The target is a flavodoxin-like domain-containing protein from Anaerobiospirillum.

Target sequence: MSHILIAYFSRADENYYTGGIRSVTVGNTAKVALALSALTHGQLFEIKRVQPYPHNYHQCTSEAQIELNHNARPDIVSDIDVSAYDVLFLGYPMWWGTMPLPVFTFLERHQTDLAGKDVYPFCTHEGSGFGHSLSDLKRLLPQSHLKTGFEVYGHVAQENLSAKQKQLQAFAAQVR

Starting minibinder sequence: MTAEERREEMRRLAGEFYGEVREMGAKAETPAQKEFVARFGREFDAAETDDEKEDVVYRFWLS

Co-folded model of the target and the binder:
Amino acid sequence: MSHILIAYFSRADENYYTGGIRSVTVGNTAKVALALSALTHGQLFEIKRVQPYPHNYHQCTSEAQIELNHNARPDIVSDIDVSAYDVLFLGYPMWWGTMPLPVFTFLERHQTDLAGKDVYPFCTHEGSGFGHSLSDLKRLLPQSHLKTGFEVYGHVAQENLSAKQKQLQAFAAQVR
Amino acid sequence: MTAEERREEMRRLAGEFYGEVREMGAKAETPAQKEFVARFGREFDAAETDDEKEDVVYRFWLS
Repeated sequence: MSHILIAYFSRADENYYTGGIRSVTVGNTAKVALALSALTHGQLFEIKRVQPYPHNYHQCTSEAQIELNHNARPDIVSDIDVSAYDVLFLGYPMWWGTMPLPVFTFLERHQTDLAGKDVYPFCTHEGSGFGHSLSDLKRLLPQSHLKTGFEVYGHVAQENLSAKQKQLQAFAAQVR
Repeated sequence: MTAEERREEMRRLAGEFYGEVREMGAKAETPAQKEFVARFGREFDAAETDDEKEDVVYRFWLS
């Protein structure tokens, strides 16, 4: 019945995990988005900056900080007709205490079309939880209904997402 | 690269990253931003070793 959009930002390549930096071929948040799509049959849409972030971890952290300091809205590769969907699941890794800036670009572009819709945030992190991203979401989407989110460690998303299956199912089940 | 050289390079990059983290913490303005920074401070202070503190910094700020 509900038309579900799963919009997410995710970065493969070098990511930090307990024990150090390692390269992954599928980003942490993408792993969660795929599992959520299997549960909900929602339409996946990847939010991608036109210029890819550097593969190197520290180069990426520096670029992300510069974007945040300048309140940037980096261009994103493609778009989707958000008005066609009743519900948004929004996924992102935790960068500098909030969402990566391409997610801000997507949300600002679609503020009007998201008004009155339920928004279910999910994030991957290694200890920050949602940081201040939920506050930023309320500010960016003041006319939307921000619902209870799902957060998971990035290393769990990569290696043992089944350990969070009940929580992910409960998260998905908020939508019918 | 030797193991010692690798450790020294990682130490240097961590030092640069710590500078960036301090800068972001100093910019906290909203109640939500301040609460996030305060939570980081508590976790950082609770970590016992330098390696554990470094891990908290990386895990908390960009992962």

All structures and changes in binding described here are computed, not measured.

The first candidate is Ala32→Gly, in the binder's second helix, where the alanine only grazes target His132 and Ser135. The prediction is that this variant binds much less strongly than the starting design. The glycine brushes target Gly131 and His132, while binder Phe17 loses target Thr61 and binder Glu20 loses target Gln65. Glycine may destabilize the helix, since the lost methyl group made little contact itself.

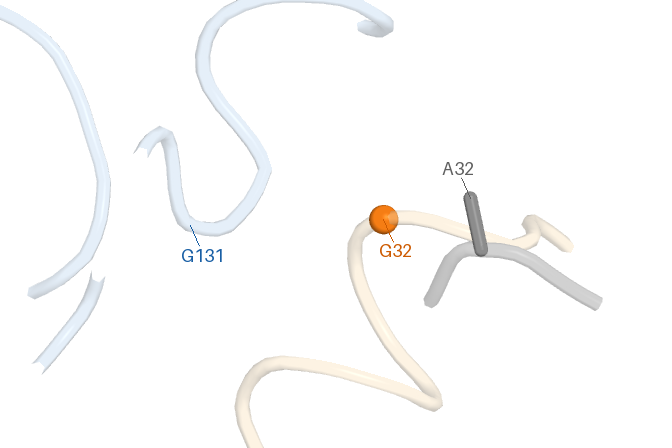
Ala32→Gly near target Gly131, with the old binder laid onto the new pose, the old side chain in gray, the new residue in orange and the target in blue. Dashes in these pictures mark polar contacts in a single prediction; the discussion ignores those that don't recur across predictions.

Tyr58→Gln alters the third helix, where the tyrosine lies against target Tyr16 and His58 and hydrogen-bonds to the histidine. It yields a binder predicted to grip far less firmly than the current lead, still the starting design. No reliable pose emerges. A flexible amide is probably a poor substitute for a ring among these aromatic neighbors.

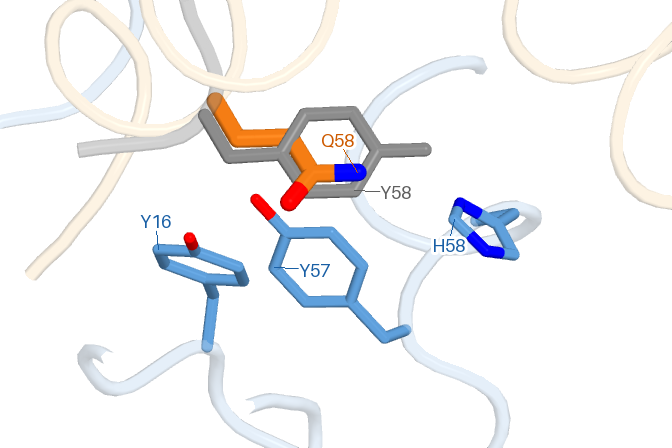
Tyr58→Gln with target Tyr16, Tyr57 and His58.

Arg59→Thr/Leu62→Phe changes two residues near the binder's C-terminus. Arg59 rests on target Tyr16 and Glu126 and hydrogen-bonds to the Glu126 backbone. Leu62, in the terminal loop, sits against target Tyr57, Thr61, Trp95 and Trp96. This candidate is computed to underperform the current lead badly, and its placement is uncertain. Threonine may lack arginine's reach, but the two mutations cannot be separated here.

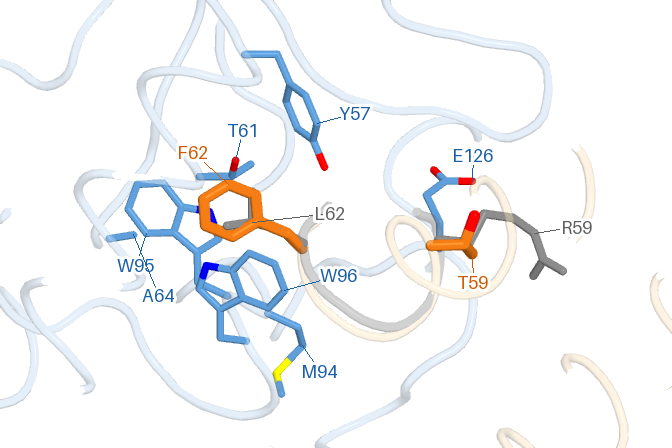
Arg59→Thr/Leu62→Phe with target Tyr57, Trp95, Trp96 and Glu126.

Arg12→Glu/Phe36→Trp/Phe60→Met touches all three helices. Arg12 has no lasting contact with the target, Phe36 covers target Gly97, Ser128 and Gly131, and Phe60 leans on target Ser128. Grafting these onto the current lead improves its predicted grip, and all three are carried forward. Trp36 spans target Trp96, Gly97, Gly131 and His132, Met60 makes only glancing contact, and Glu12 stays off the interface. Glycines leave room for a broad, flat ring, which makes the tryptophan a plausible contributor, though its effect is not isolated.

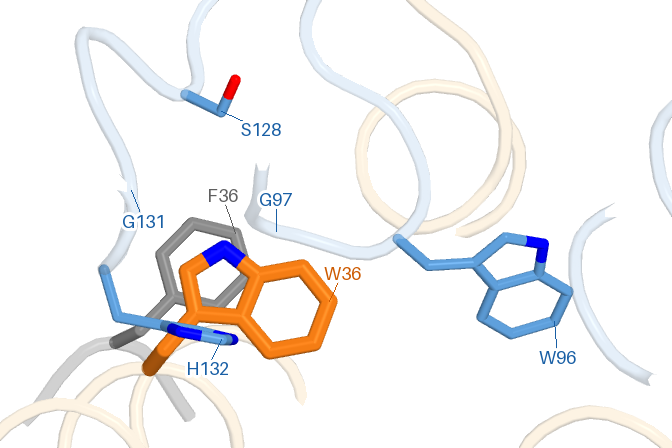
Phe36→Trp with target Trp96, Gly97, Ser128, Gly131 and His132.

Next is Met24→Lys/Arg39→Asp/Leu62→Ala. Met24, in the first helix, touches target Trp96, and Arg39, in the second, hydrogen-bonds to the backbone of target Gly127. Leu62 now nestles among target Tyr57, Cys60, Thr61 and Trp95. It seems from the modelling that this variant binds much less strongly than the current lead, and it finds no convincing pose. Any of the three could be responsible: lysine puts charge beside a tryptophan, aspartate cannot replace arginine as a hydrogen-bond donor, and alanine leaves a pocket underfilled.

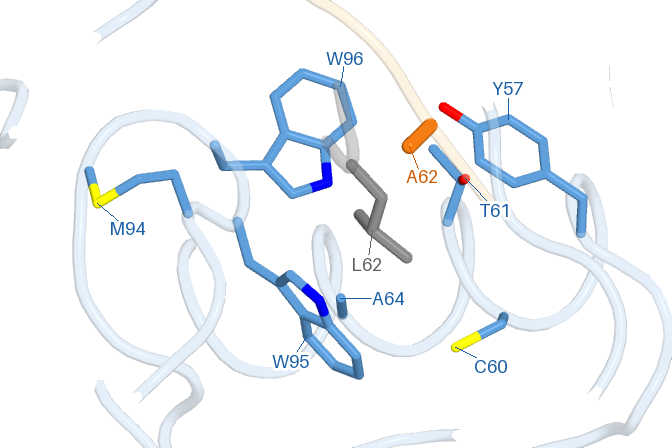
Leu62→Ala with target Tyr57, Cys60, Thr61 and Trp95, the variant laid onto the earlier design's pose.

Phe17→Leu/Leu62→Phe pairs the same pocket position with a first-helix residue that has no persistent target contact in the current lead. The resulting binder is expected to hold the target far less firmly, and cannot be placed reliably. Phe17 might support the binder's own fold, or the larger residue at 62 might not fit with its present neighbors, but the contacts do not settle this.

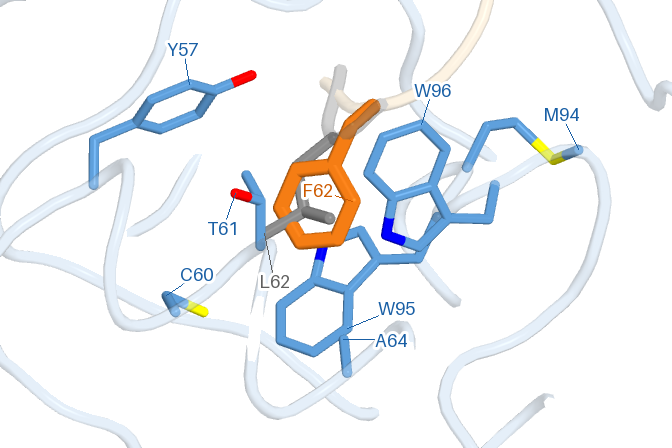
Leu62→Phe with target Tyr57, Thr61, Ala64, Trp95 and Trp96.

Glu20→Ala shortens a first-helix side chain lying against target Trp96. On assessment, the binder is predicted to underperform the current lead. Alanine still touches Trp96, and binder Glu23 gains a hydrogen bond to target Asn69, so the contacts give no clear explanation. One possibility is that glutamate's reach matters, since it hydrogen-bonds to target Ser62 and Gln65 in the starting design.

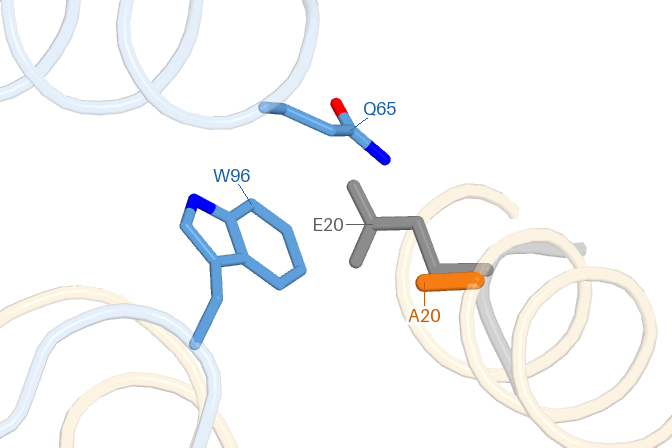
Glu20→Ala with target Gln65 and Trp96.

Tyr58→Arg/Leu62→Ala replaces the tyrosine, now touching target Tyr16, Ile21, Tyr57 and His58, along with the leucine beside target Tyr57 and Trp95. Adding these to the current lead sharply loosens its computed grip, leaving no dependable pose. Losing an aromatic ring and a hydrophobic anchor together probably removes too much packing.

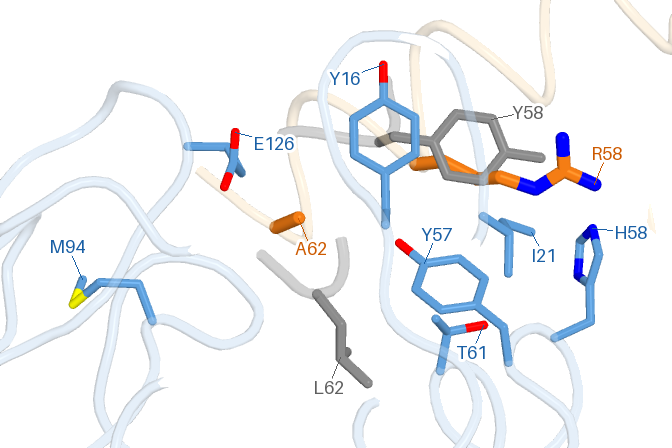
Tyr58→Arg/Leu62→Ala with target Tyr16, Ile21, Tyr57 and His58.

In Trp61→Tyr/Leu62→Met, the pocket leucine changes along with its neighbor at the end of the third helix. Binder Trp61 lies on target Thr61 and Trp96 and makes a backbone-to-backbone hydrogen bond with the latter. This variant appears, by prediction, to bind much more weakly than the current lead. Both new residues keep their predecessors' contacts, although binder Tyr58 loses target Ile21 and its hydrogen bond to target His58. These modest shifts do not explain so large a drop.

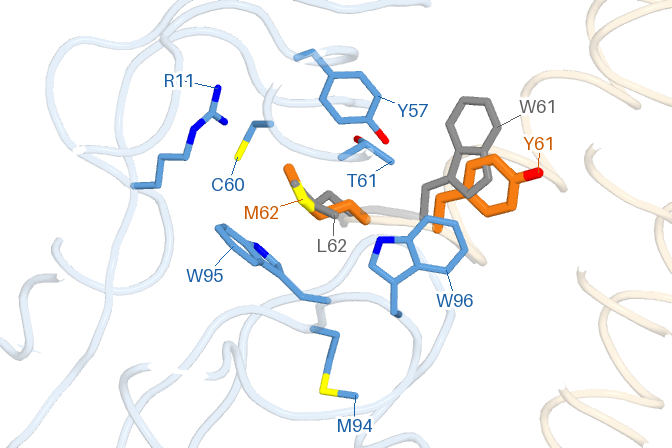
Trp61→Tyr/Leu62→Met with target Tyr57, Cys60, Thr61, Trp95 and Trp96.

Trp61→Val/Leu62→Phe changes the same pair, the tryptophan on target Trp96 and the leucine in the adjoining pocket. It gives a binder predicted to grip more firmly, which becomes the current lead. Val61 keeps the backbone bond and the packing with target Trp96. Phe62 retains leucine's contacts, including a backbone hydrogen bond to target Tyr57, and also reaches target Ala64 and Trp96. Binder Met10 and Leu13 pick up target His58, while binder Tyr58 loses its hydrogen bond there. Phe62 fared poorly in both candidates that kept Trp61, so a smaller neighbor may let the ring settle, though those candidates also carried other mutations.

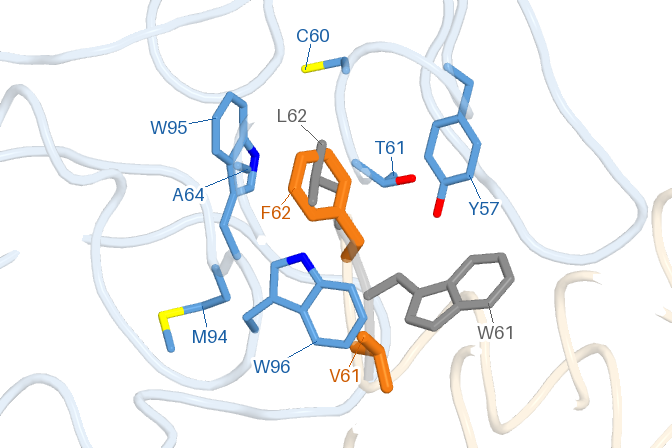
Trp61→Val/Leu62→Phe with target Tyr57, Cys60, Thr61, Ala64, Trp95 and Trp96.

Phe62→Asn changes only the ring enclosed by target Tyr57, Cys60, Thr61, Ala64, Trp95 and Trp96. The candidate falls far short of the current lead in predicted binding and has no well-defined pose. A small polar amide would presumably fill little of this aromatic pocket and be costly to bury.

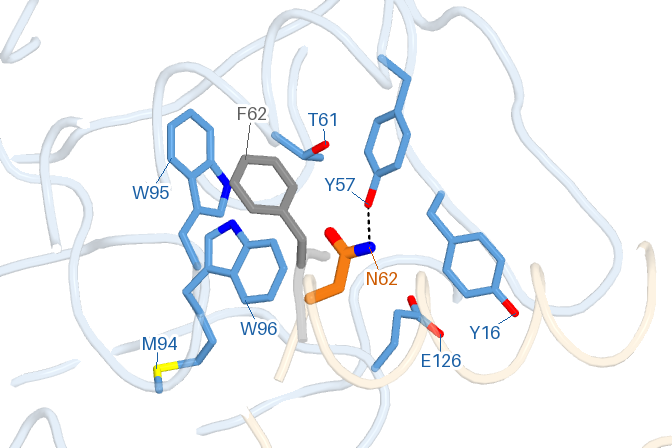
Phe62→Asn with target Tyr57, Thr61, Trp95 and Trp96.

Arg39→Ser/Arg59→Ile/Met60→Ser changes the residues facing the target's Glu126–Ser128 loop. Arg39 hydrogen-bonds to the backbone of Gly127 and Ser128, Arg59 does so to Glu126 while resting on target Tyr16, and Met60 touches Gly127 and Ser128. Introducing these mutations greatly weakens the current lead's modelled hold. Ser39 has no stable contact, Ser60 only skims target Gly97, and Ile59 touches the loop without hydrogen-bonding to it. The likely cost is the loss of long donors that reach the loop's backbone.

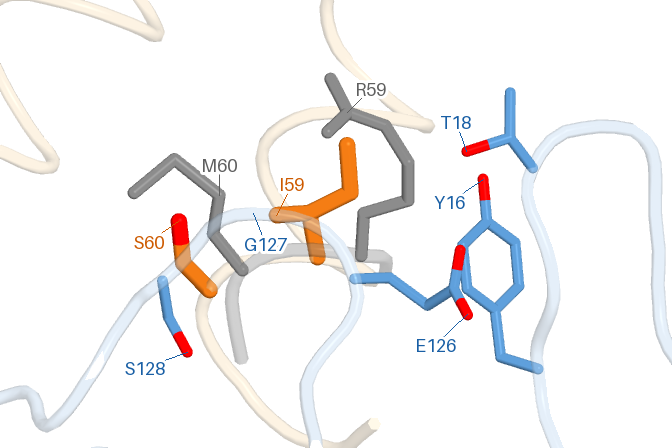
Arg59→Ile/Met60→Ser with target Tyr16, Glu126, Gly127 and Ser128.

Tyr58→Thr/Arg59→Ser shortens two neighbors that share target Tyr16, the tyrosine also touching target Tyr57 and His58 and the arginine target Glu126. The calculation suggests that this variant binds far less strongly than the current lead, with no trustworthy pose. The short side chains probably leave Tyr16 uncovered and the loop out of reach.

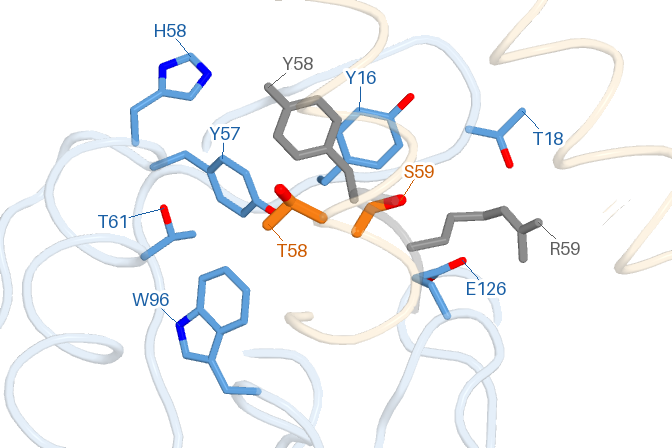
Tyr58→Thr/Arg59→Ser with target Tyr16, Tyr57, His58 and Glu126.

Tyr58→Phe removes the hydroxyl from the ring lying against target Tyr16, Tyr57 and His58. This yields a binder expected to grip more firmly than the current lead, and the mutation is kept. Phe58 stays on Tyr16 and Tyr57, while both it and binder Met10 lose contact with His58. The hydroxyl had already lost its hydrogen bond to the target, so removing it may spare the cost of burying an unpaired polar group while preserving the ring.

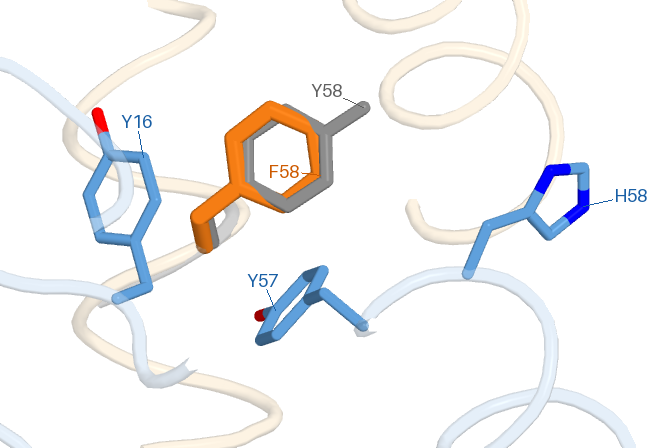
Tyr58→Phe with target Tyr16, Tyr57 and His58.

Met24→Gln/Gln33→Thr/Phe62→Ile alters the methionine on target Trp96, the second-helix glutamine on target His132, and the pocket ring. The binder is computed to perform much worse than the current lead. Gln24 scarcely reaches the target, Thr33 keeps His132, and Ile62 stays in the pocket but no longer meets target Ala64. Thinner hydrophobic packing at 24 and 62 is a reasonable explanation, though neither can be singled out.

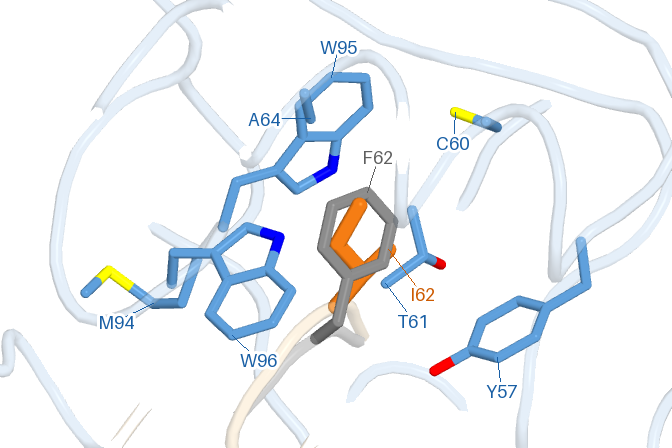
Phe62→Ile with target Tyr57, Thr61, Ala64, Trp95 and Trp96.

Val61→Arg replaces the residue that packs against target Trp96 and pairs with its backbone. Grafted onto the current lead, it loosens the predicted grip considerably. Arginine keeps both interactions, but binder Met10, Leu13 and Phe17 lose target Ile21, His58 and Thr61, respectively. A long, charged side chain here may push the first helix out of position, despite new contacts elsewhere.

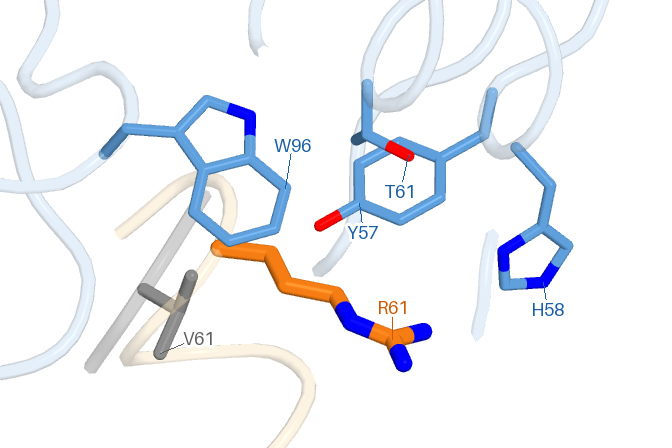
Val61→Arg with target Tyr57, His58, Thr61 and Trp96.

In Ala32→Glu/Arg39→His/Arg59→Lys, the alanine now sits against target His132, both arginines hydrogen-bond to the target's Glu126–Ser128 backbone, and Arg59 also lies on target Tyr16 and Thr18. The modelling indicates that this variant binds much less strongly than the current lead. Glu32 loses His132, His39 only brushes Gly127, and Lys59 touches Glu126 without the hydrogen bond. This suggests that positive charge alone may not replace arginine's flat, hydrogen-bonding tip, although the glutamate could share the blame.

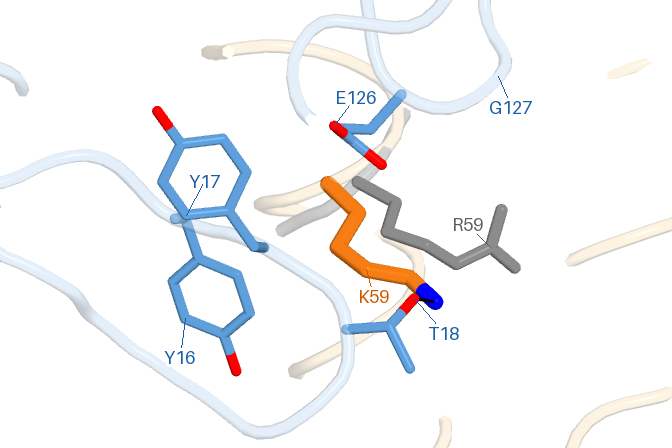
Arg59→Lys with target Tyr16, Thr18, Glu126 and Gly127.

The best design overall is the Tyr58→Phe candidate, which carries Arg12→Glu/Phe36→Trp/Tyr58→Phe/Phe60→Met/Trp61→Val/Leu62→Phe. It is predicted to bind far more strongly than the starting design, with a confidently modelled interface.

Final sequence: MTAEERREEMRELAGEFYGEVREMGAKAETPAQKEWVARFGREFDAAETDDEKEDVVFRMVFS

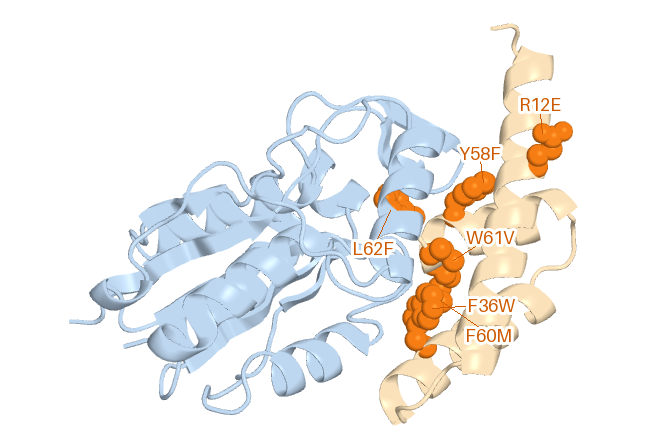
The final complex, with the target in pale blue, the binder in pale orange and the side chains that differ from the start as orange spheres.

The predictions favor a binder whose C-terminal end carries the interface. They prefer phenylalanine at 62, in the pocket lined by target Tyr57, Trp95 and Trp96, paired with a compact valine at 61, and another phenylalanine at 58 against target Tyr16 and Tyr57. Backbone hydrogen bonds from binder residues 61, 62 and 63 to target Trp96, Tyr57 and Met94 hold this segment in place.

Around that core, the favored design has arginines at 39 and 59 reaching the target's Glu126–Ser128 backbone, and a broad ring at 36 over target Gly97 and Gly131. It keeps alanine at 32 beside target His132, and Glu20 and Met24 against target Trp96, though the evidence for 24, 36, 39 and 59 comes only from combined mutations. The predictions argue against small or polar residues at 62, non-aromatic residues at 58, arginine at 61, glycine at 32, alanine at 20, and replacing the arginines that reach the loop.